# Minibinder mutations against RecR

The target is recombination protein RecR from Cyanophyceae, possibly a single domain of it.

Target sequence: MGLCQVCFHLSATPVCEICANVNRERTTICVVADSRDVIALEKTREFSGLYHVLGGVISPMDGIGPEQLNIQSLVKRVSSQKMEEVIIAISPSIEGETTTLYVGHLLKPFTTVTRIAFGLPMGGDLEYADEVTLARALEGRRELD

Starting binder, 69 residues: MSRKELKKLLEKLLRIFKKNGGGKDKRREFAEALLRFMISMLSDDDDDSDREIKKILAFIIFLFEWISQ

This is the structural model for those sequences.
């Protein structure tokens, strides 16, 4: 068991089953922090594109800078292959937000960069949501059908 | 350093980055976005842990190092 040479997802083969599948939407990449996120998103059956696994998040307190993550390989992959979209799916902690903004900064010259939406949990009370979560949810408001 | 002092520092840094817009620098956009996020984190009164303050300080250092390249 090792890492996929293309996306760095855990793989028994040099190129993982997702990267090797020609039936995938090959112009869309979802960027995640680790292989568990690939598994979680695959279980939704709502995403048919490819992945890129960074291997972590930027964490200066833990000594993890951008150069220790699979960011440069992502930039090379996106700049050489004319991607239509890169979706960043990283949890919005300070580490995750920093990583999302950093990667977005590098990729915006080459492609459309989006991020997954974050909302309040189903069944949750507004009273207990933190201020950042509420602000993001309000920003994401949509017209009622 | 207190939560209030850190928030004031971040707000001052944000003003400095906004004011120094002599070029179309994508690093400035990154810096402003990250500073705004850190300020929003400190507006939450229910978290005053020393660990979170230390993490934000480490990110300020990271930001200065990145801009200085």
């Amino acid at each position: 068991m090792g890492l996929c040479q293309v996306c760095f997802h855990l793989s028994a083969t040099p190129v993982c089953e997702i990267c090797a599948n020609v039936n995938r939407e090959r112009t869309t990449i979802c960027v995640v922090a680790d292989s568990r996120d690939v598994i979680a998103l695959e279980k939704t059956r709502e995403f048919s594109g490819l992945y890129h696994v960074l291997g972590g998040v930027i964490s200066p307190m833990d000594g993890i800078g951008p150069e220790q993550l699979n960011i440069q390989s992502l930039v090379k992959r996106v700049s050489s292959q004319k991607m239509e979209e890169v979706i960043i799916a990283i949890s919005p902690s300070i580490e995750g937000e920093t990583t999302t903004l950093y990667v977005g900064h590098l990729l915006k010259p080459f492609t459309t960069v989006t991020r997954i939406a974050f909302g309040l949990p189903m069944g949750g009370d507004l009273e207990y949501a933190d201020e950042v979560t509420l602000a993001r949810a309000l920003e994401g408001r949509r017209e009622l059908d | 350093m207190s939560r209030k002092e850190l928030k004031k520092l971040l707000e001052k840094l944000l003003r400095i980055f906004k004011k120094n817009g002599g070029g179309k620098d994508k690093r400035r956009e990154f810096a402003e976005a990250l500073l705004r996020f850190m300020i929003s984190m400190l507006s939450d009164d229910d978290d005053d842990s020393d660990r979170e303050i230390k993490k934000i300080l480490a990110f300020i250092i990271f930001l200065f190092e990145w801009i200085s390249q």

All structures here are computed, and every statement about binding is a prediction drawn from a modelled interface rather than a measurement.

## 1. K54R + F59I

With K54R + F59I, the modelled interface deteriorates sharply. Both positions lie on binder helix 3, where K54 rests against target M61 and F59 reaches target I58, P60, I94, E95 and T98. The candidate cannot be placed reliably, so its new contacts are unknown and neither mutation can be singled out.

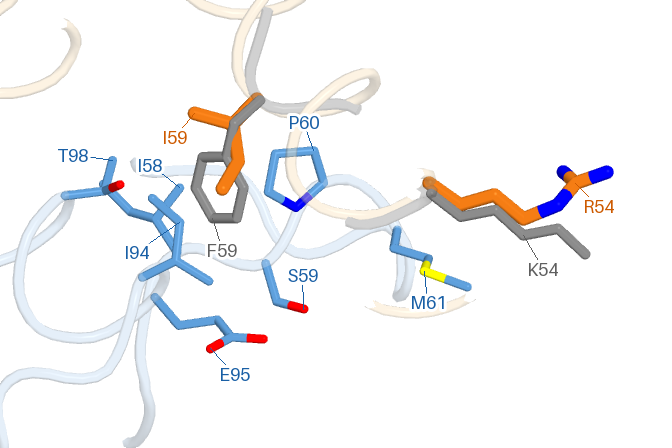
F59I + K54R laid onto the earlier pose, with old side chains in gray, new ones in orange and target residues, including P60, M61 and I94, in blue. Each close-up shows one of several predicted models, with close polar atoms joined by dashes; only those that persist from model to model count as bonds in the text.

## 2. L34F + F37G

L34F + F37G underperforms the starting design in silico. On binder helix 2, L34 meets target T98 and L101, while F37 covers target S93, I94 and E97. No dependable binding mode emerges for the candidate. Phenylalanine may crowd position 34, or glycine may loosen the helix.

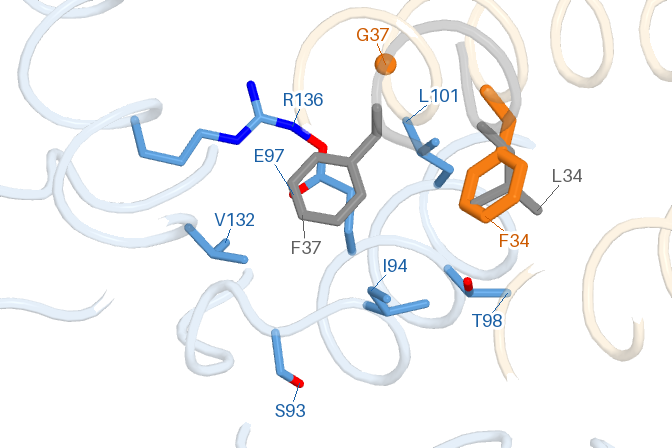
F37G + L34F beside target S93, I94, E97, T98 and L101.

## 3. K55Y + F62I

K55Y + F62I brings a large predicted loss. On binder helix 3, K55 lies along target M61 and forms a salt bridge with target E95, while F62 sits against target I58, P60, P66 and T98. Tyrosine cannot supply the charge, and isoleucine lacks the flat ring that suits proline surfaces. Either could matter, and the candidate's placement is uncertain.

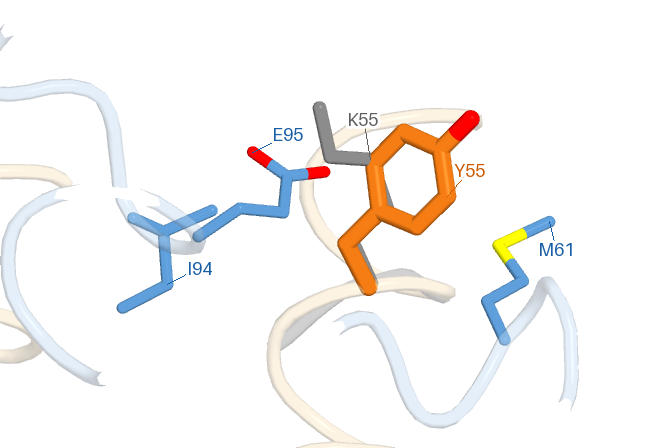
K55Y laid onto the earlier pose near target M61, I94 and E95.

## 4. D50K

The D50K candidate is predicted to bind more weakly. D50, on binder helix 3, has no persistent contact with the target, yet reversing its charge leaves the complex without a reliable arrangement. The contacts do not explain this, though an effect on the binder's own helix or overall charge is possible.

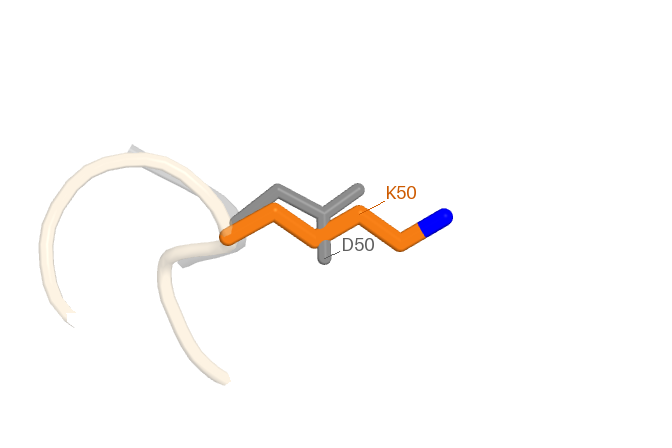
D50K, with no target residue near enough to be drawn.

## 5. K26P

K26P improves the modelled interface and becomes the current lead. On binder helix 2, K26 leans against target H105 and hydrogen-bonds to it through the backbone, whereas proline only grazes that histidine. Reduced contact does not account for a gain. Proline's rigidity may help set the local shape of the binder, but that is an inference.

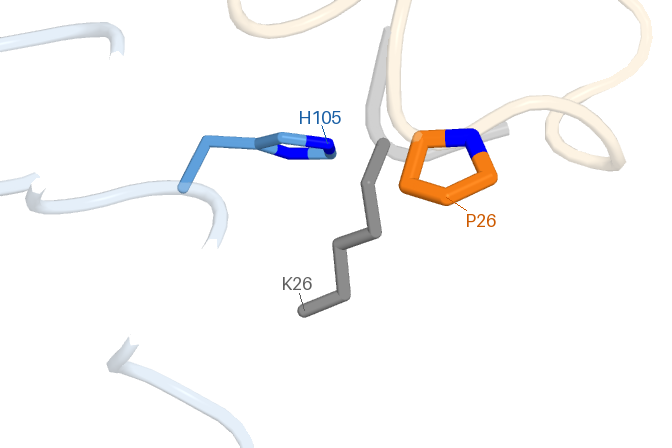
K26P next to target H105.

## 6. F62V

Adding F62V to the current lead gives much weaker predicted binding. Valine replaces the binder ring that spans target I58, P60, P66 and T98, and the model no longer settles on a binding mode. This mutation stands alone, so the loss belongs to position 62. A short, branched side chain probably cannot cover this largely nonpolar patch, which would also fit F62I in candidate 3.

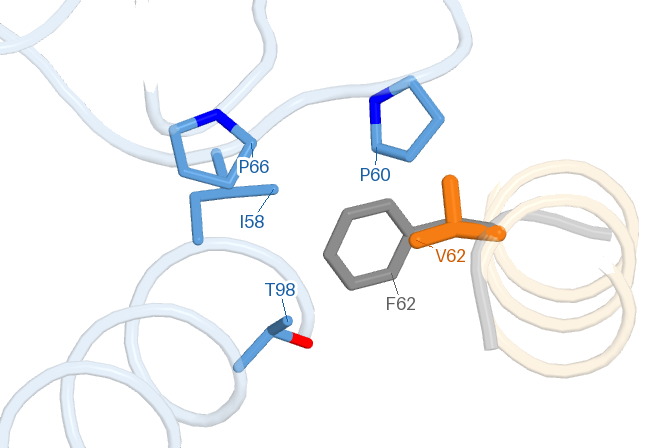
F62V laid onto the earlier pose among target I58, P60, P66 and T98.

## 7. F59V + W66Y

F59V + W66Y outperforms the current lead by a wide margin in silico, and both mutations are carried forward. On binder helix 3, V59 keeps target P60 and I94 from phenylalanine's broader footprint. Y66 lies against target Y102 and H105 as tryptophan does, and adds a hydrogen bond to H105.

Elsewhere, binder F30 gains target H105, binder R51 gains target M61, and binder I56 gains target I94. Binder K54 leaves target M61, and binder F62 leaves target I58. The smaller side chains may let the helices seat differently, although neither mutation is tested alone.

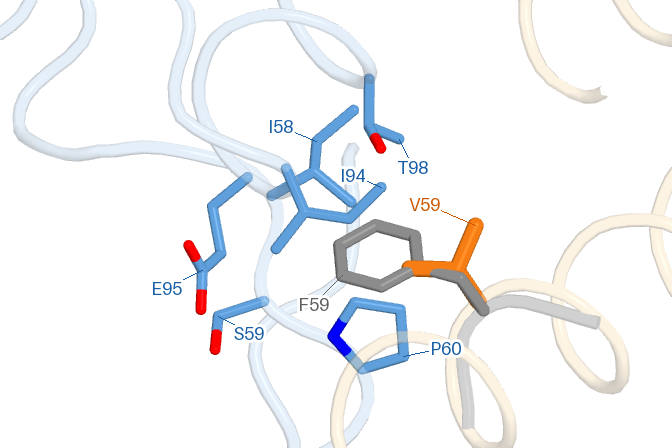
F59V near target P60, I94, E95 and T98.

## 8. L34I + M38I

The result for L34I + M38I is a predicted loss. In the current lead, binder L34 touches target E97, T98 and L101, but isoleucine no longer reaches E97. Binder position 38, a turn further along helix 2, stays on target I94, while binder I56 loses that contact. Side chains that branch next to the backbone may fit this helix face less comfortably.

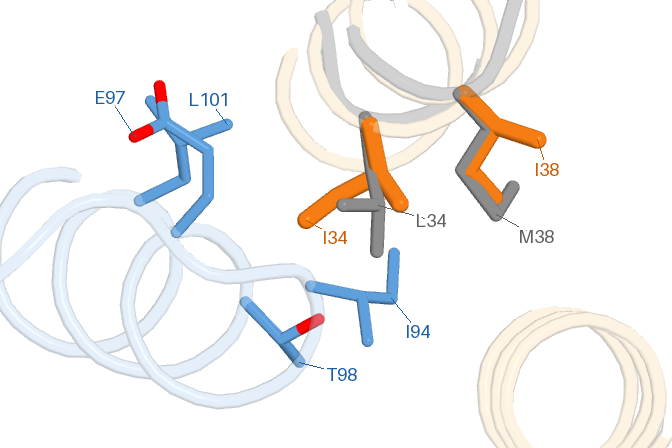
L34I + M38I near target I94, E97, T98 and L101, with the old binder laid onto the new pose.

## 9. F30Q + Y66I

The modelled interface deteriorates markedly with F30Q + Y66I. Binder F30 covers target L101, Y102 and H105, and binder Y66 meets Y102 and hydrogen-bonds to H105. The candidate removes both rings from this stretch of target helix and has no trustworthy placement. Lost aromatic packing is a plausible cause, though the share of each mutation is unknown.

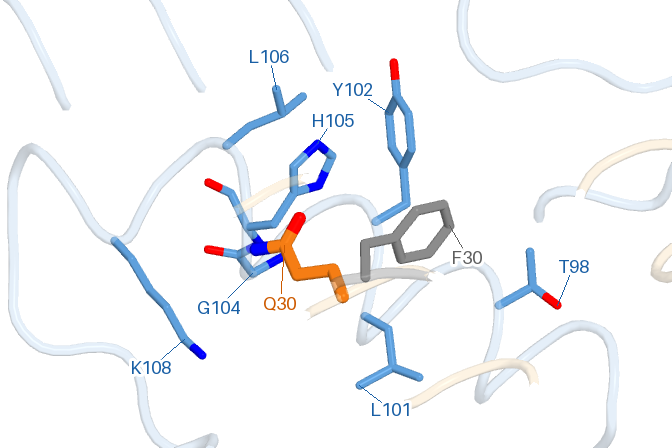
F30Q laid onto the earlier pose beside target L101, Y102 and H105.

## 10. L34Q + V59L

L34Q + V59L is predicted to bind far more weakly than the current lead. Binder Q34 hydrogen-bonds to target T98, including its backbone, and keeps L101 but loses E97. Binder L59 retains target P60 and trades I94 for T98.

Binder F37 and M41 pick up target R136 and V132, respectively, while binder K55 loses target I94 and binder F62 loses target T98 and Y102. The new hydrogen bonds apparently cannot offset the disturbed packing and the cost of placing an amide in a nonpolar spot.

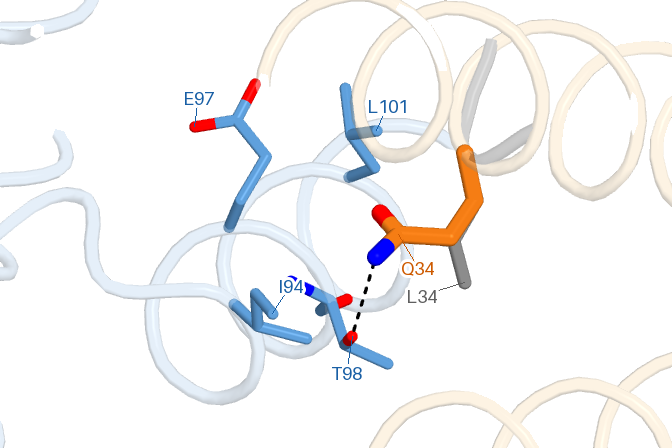
L34Q near target E97, T98 and L101, with the old binder laid onto the new pose.

## 11. F30M + F62Y

F30M + F62Y underperforms badly in silico. Binder M30 holds target L101 and Y102 but lets go of H105. Binder Y62 keeps target P60 and T98, losing the contacts that phenylalanine makes with P66 and Y102 in the current lead. Methionine offers no flat face, and tyrosine's hydroxyl may be hard to accommodate, so either could contribute.

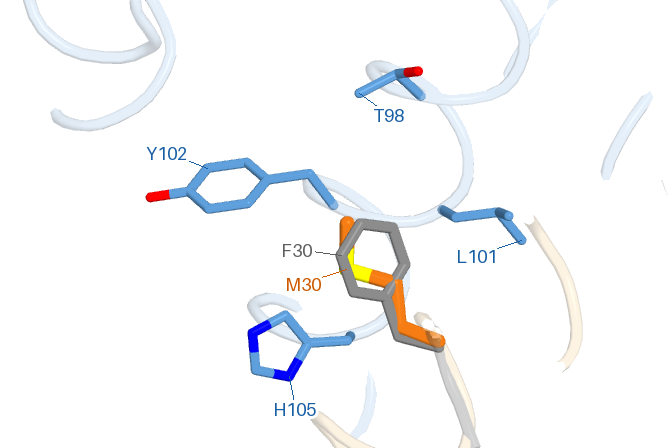
F30M beside target L101, Y102 and H105, with the old binder laid onto the new pose.

## 12. A58V + V59W

A steep predicted loss follows from A58V + V59W. These neighbours on binder helix 3 both face target P60, with A58 also touching target M61 and V59 touching target I94. Enlarging both leaves the binder's position unresolved. Crowding around the target proline is a likely explanation.

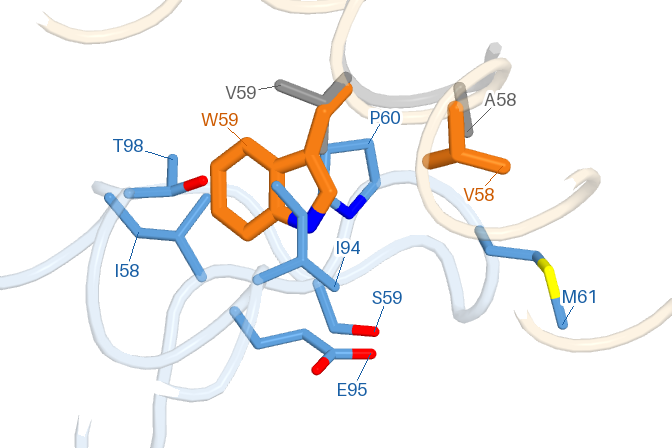
V59W + A58V laid onto the earlier pose near target P60, M61 and I94.

## 13. L34M

L34M leaves predicted binding essentially unchanged, so the current lead keeps leucine. On binder helix 2, methionine preserves the contacts with target E97, T98 and L101 and extends to target I94. A flexible nonpolar chain appears to be an adequate substitute, but its extra reach brings no evident benefit.

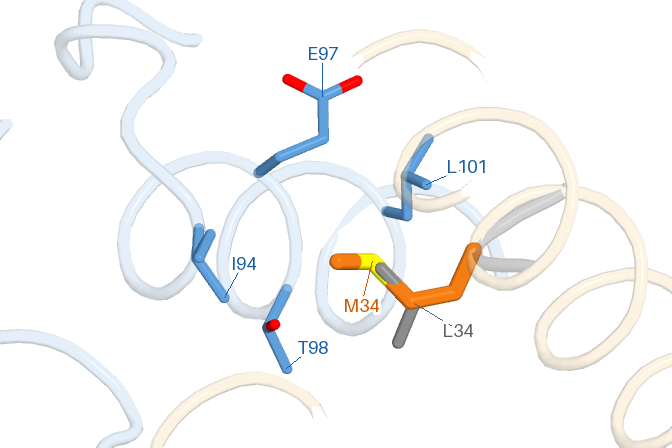
L34M among target I94, E97, T98 and L101, with the old binder laid onto the new pose.

## 14. P26L + A33G

P26L + A33G performs on a par with the current lead in silico and is not kept. Binder L26 contacts target H105 and P109, where proline only skims H105. Binder G33 loses most of alanine's contact with target L101. These changes may cancel, or both may be minor. Either way, proline is not the only workable residue at position 26.

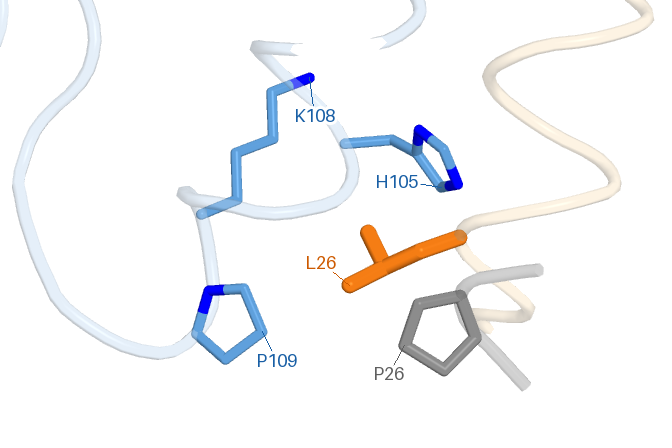
P26L near target H105, K108 and P109.

## 15. A33K

With A33K, the modelled interface deteriorates severely. On binder helix 2, alanine's methyl group sits against target L101, whereas lysine finds no lasting target contact. The binder shifts, and its K55 loses target I94. Since glycine is tolerated in candidate 14, the problem is probably lysine's length or charge rather than the loss of the methyl contact.

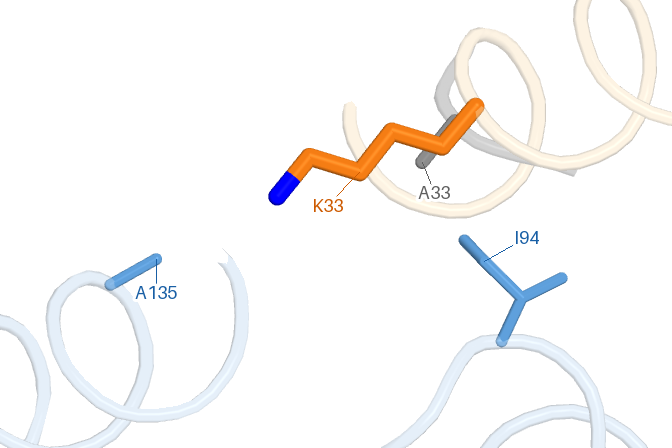
A33K with target I94 and A135, the old binder laid onto the new pose.

## 16. F37H + K55R

Predicted binding holds steady with F37H + K55R, and the current lead stands. Binder H37 gives up target S93 and I94, hydrogen-bonds to E97 and touches L101. Binder R55 preserves the salt bridge to target E95 and the contacts with M61 and I94, suggesting that either long cation can serve. Binder M41, K54 and F62 gain target E97, M61 and I58, respectively, without a net benefit.

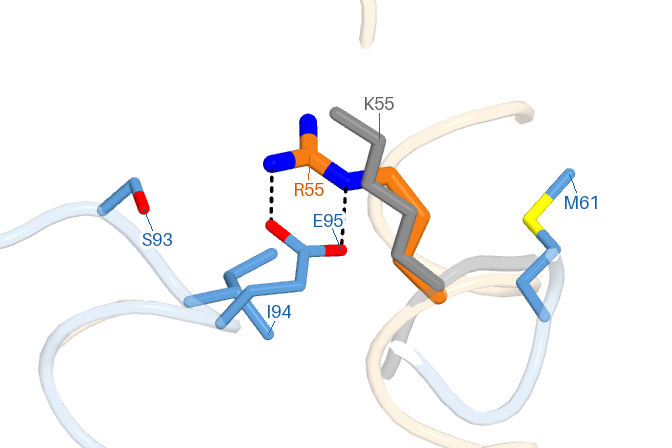
K55R beside target M61, I94 and E95.

## 17. F37Y + R51M

F37Y + R51M yields neither a predicted gain nor a loss, and is set aside. Binder Y37 meets target S93, I94 and E97 just as phenylalanine does. On binder helix 3, M51 takes over arginine's contact with target M61. That contact seems to depend more on side-chain length than on charge.

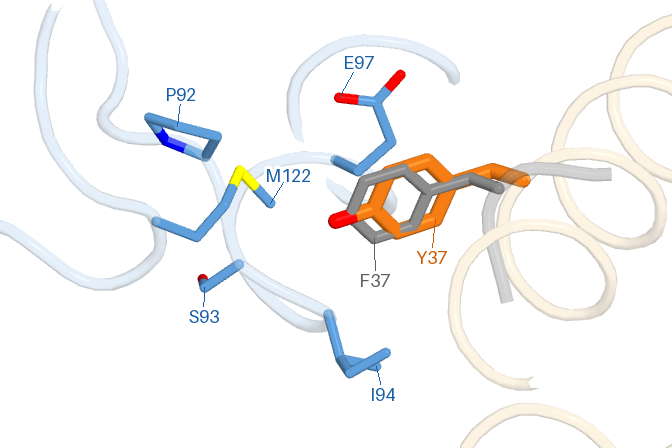
F37Y near target S93, I94 and E97.

## 18. F37A + D45L

F37A + D45L is predicted to bind more tightly and becomes the current lead. Binder A37 retains only target E97, while binder M41, a helical turn away, gains target S93 and E97. Binder P26 now forms a backbone hydrogen bond to target H105. Position 45, in a binder loop, has no sustained target contact as either aspartate or leucine.

Removing the ring may let helix 2 settle closer, with alanine supporting the helix better than the glycine of candidate 2. An indirect effect of D45L is also possible, so neither mutation gets sole credit.

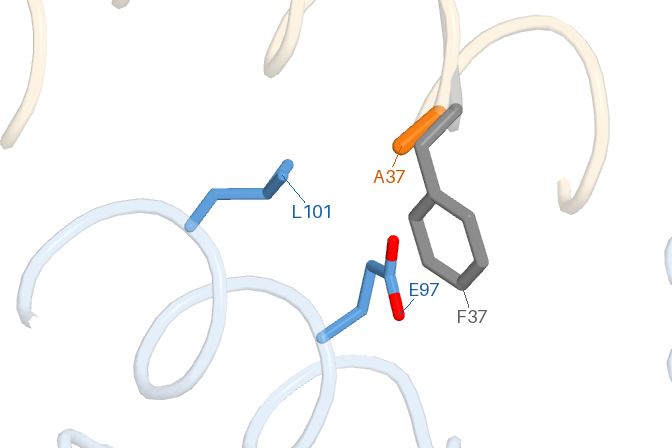
F37A near target E97 and L101, with the old binder laid onto the new pose.

## 19. R51K

R51K makes no appreciable difference to the modelled interface, and arginine is retained. On binder helix 3, lysine rests against target M61 as arginine does. Together with methionine in candidate 17, this suggests that several long side chains can provide the contact.

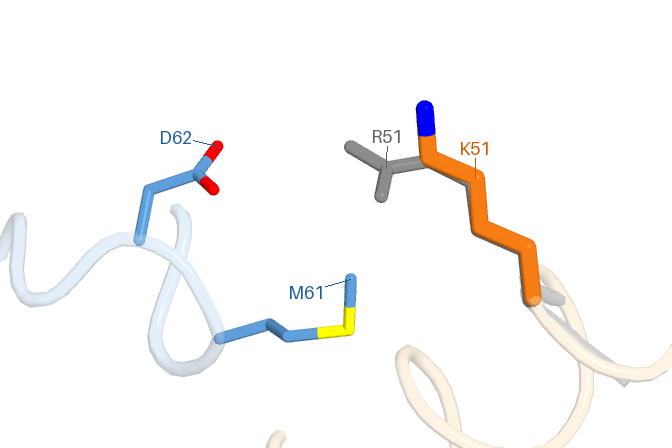
R51K beside target M61 and D62.

## The final design

The best design overall is candidate 18, which carries K26P + F37A + D45L + F59V + W66Y. It is predicted to bind far more tightly than the starting design, with a confidently modelled interface.

Final sequence: MSRKELKKLLEKLLRIFKKNGGGKDPRREFAEALLRAMISMLSDLDDDSDREIKKILAVIIFLFEYISQ

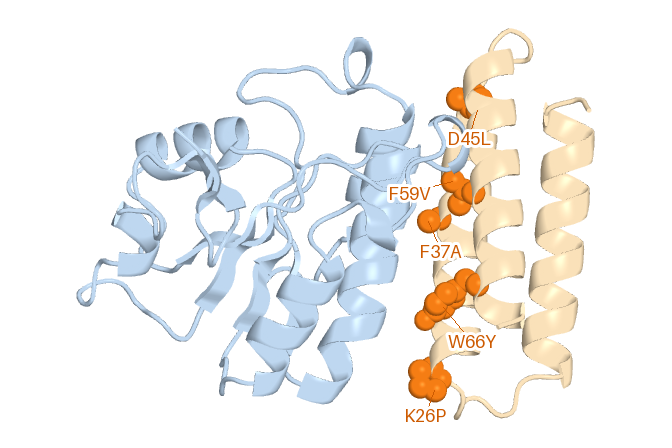
The whole final complex, with the target in pale blue, the binder in pale orange and side chains that differ from the start as orange spheres.

## What the predictions favor against RecR

The predictions favor a mostly nonpolar face, formed by binder helices 2 and 3, covering the target helix from I94 to H105 and the nearby P60, M61 and P66. Aromatic residues appear to carry much of it. Binder F62 spans target P60, P66, T98 and Y102, and every replacement tried accompanies a large predicted loss. Binder F30 and Y66 meet target Y102 and H105, with Y66 adding a hydrogen bond, though the evidence for these two comes from paired mutations.

Small side chains are favored at binder positions 33, 58 and 59: alanine against target L101, and alanine and valine against target P60. Position 34 suits leucine or methionine against target T98 and L101. Position 55 appears to suit lysine or arginine for the salt bridge to target E95, while binder M38, M41 and I56 surround target I94.

Other binder positions are more permissive. Position 37 needs no ring and is alanine in the best design, position 51 accepts several long side chains, and proline at 26 outperforms lysine in silico.

The clearest things to avoid in the binder are valine at 62, lysine at 33 and lysine at 50, each a predicted loss on its own. Paired mutations also argue against enlarging positions 58 and 59 together or making position 34 polar. Extra contacts or hydrogen bonds alone do not ensure a predicted gain, and the larger pattern favors keeping the aromatic packing intact while leaving the helices room to seat.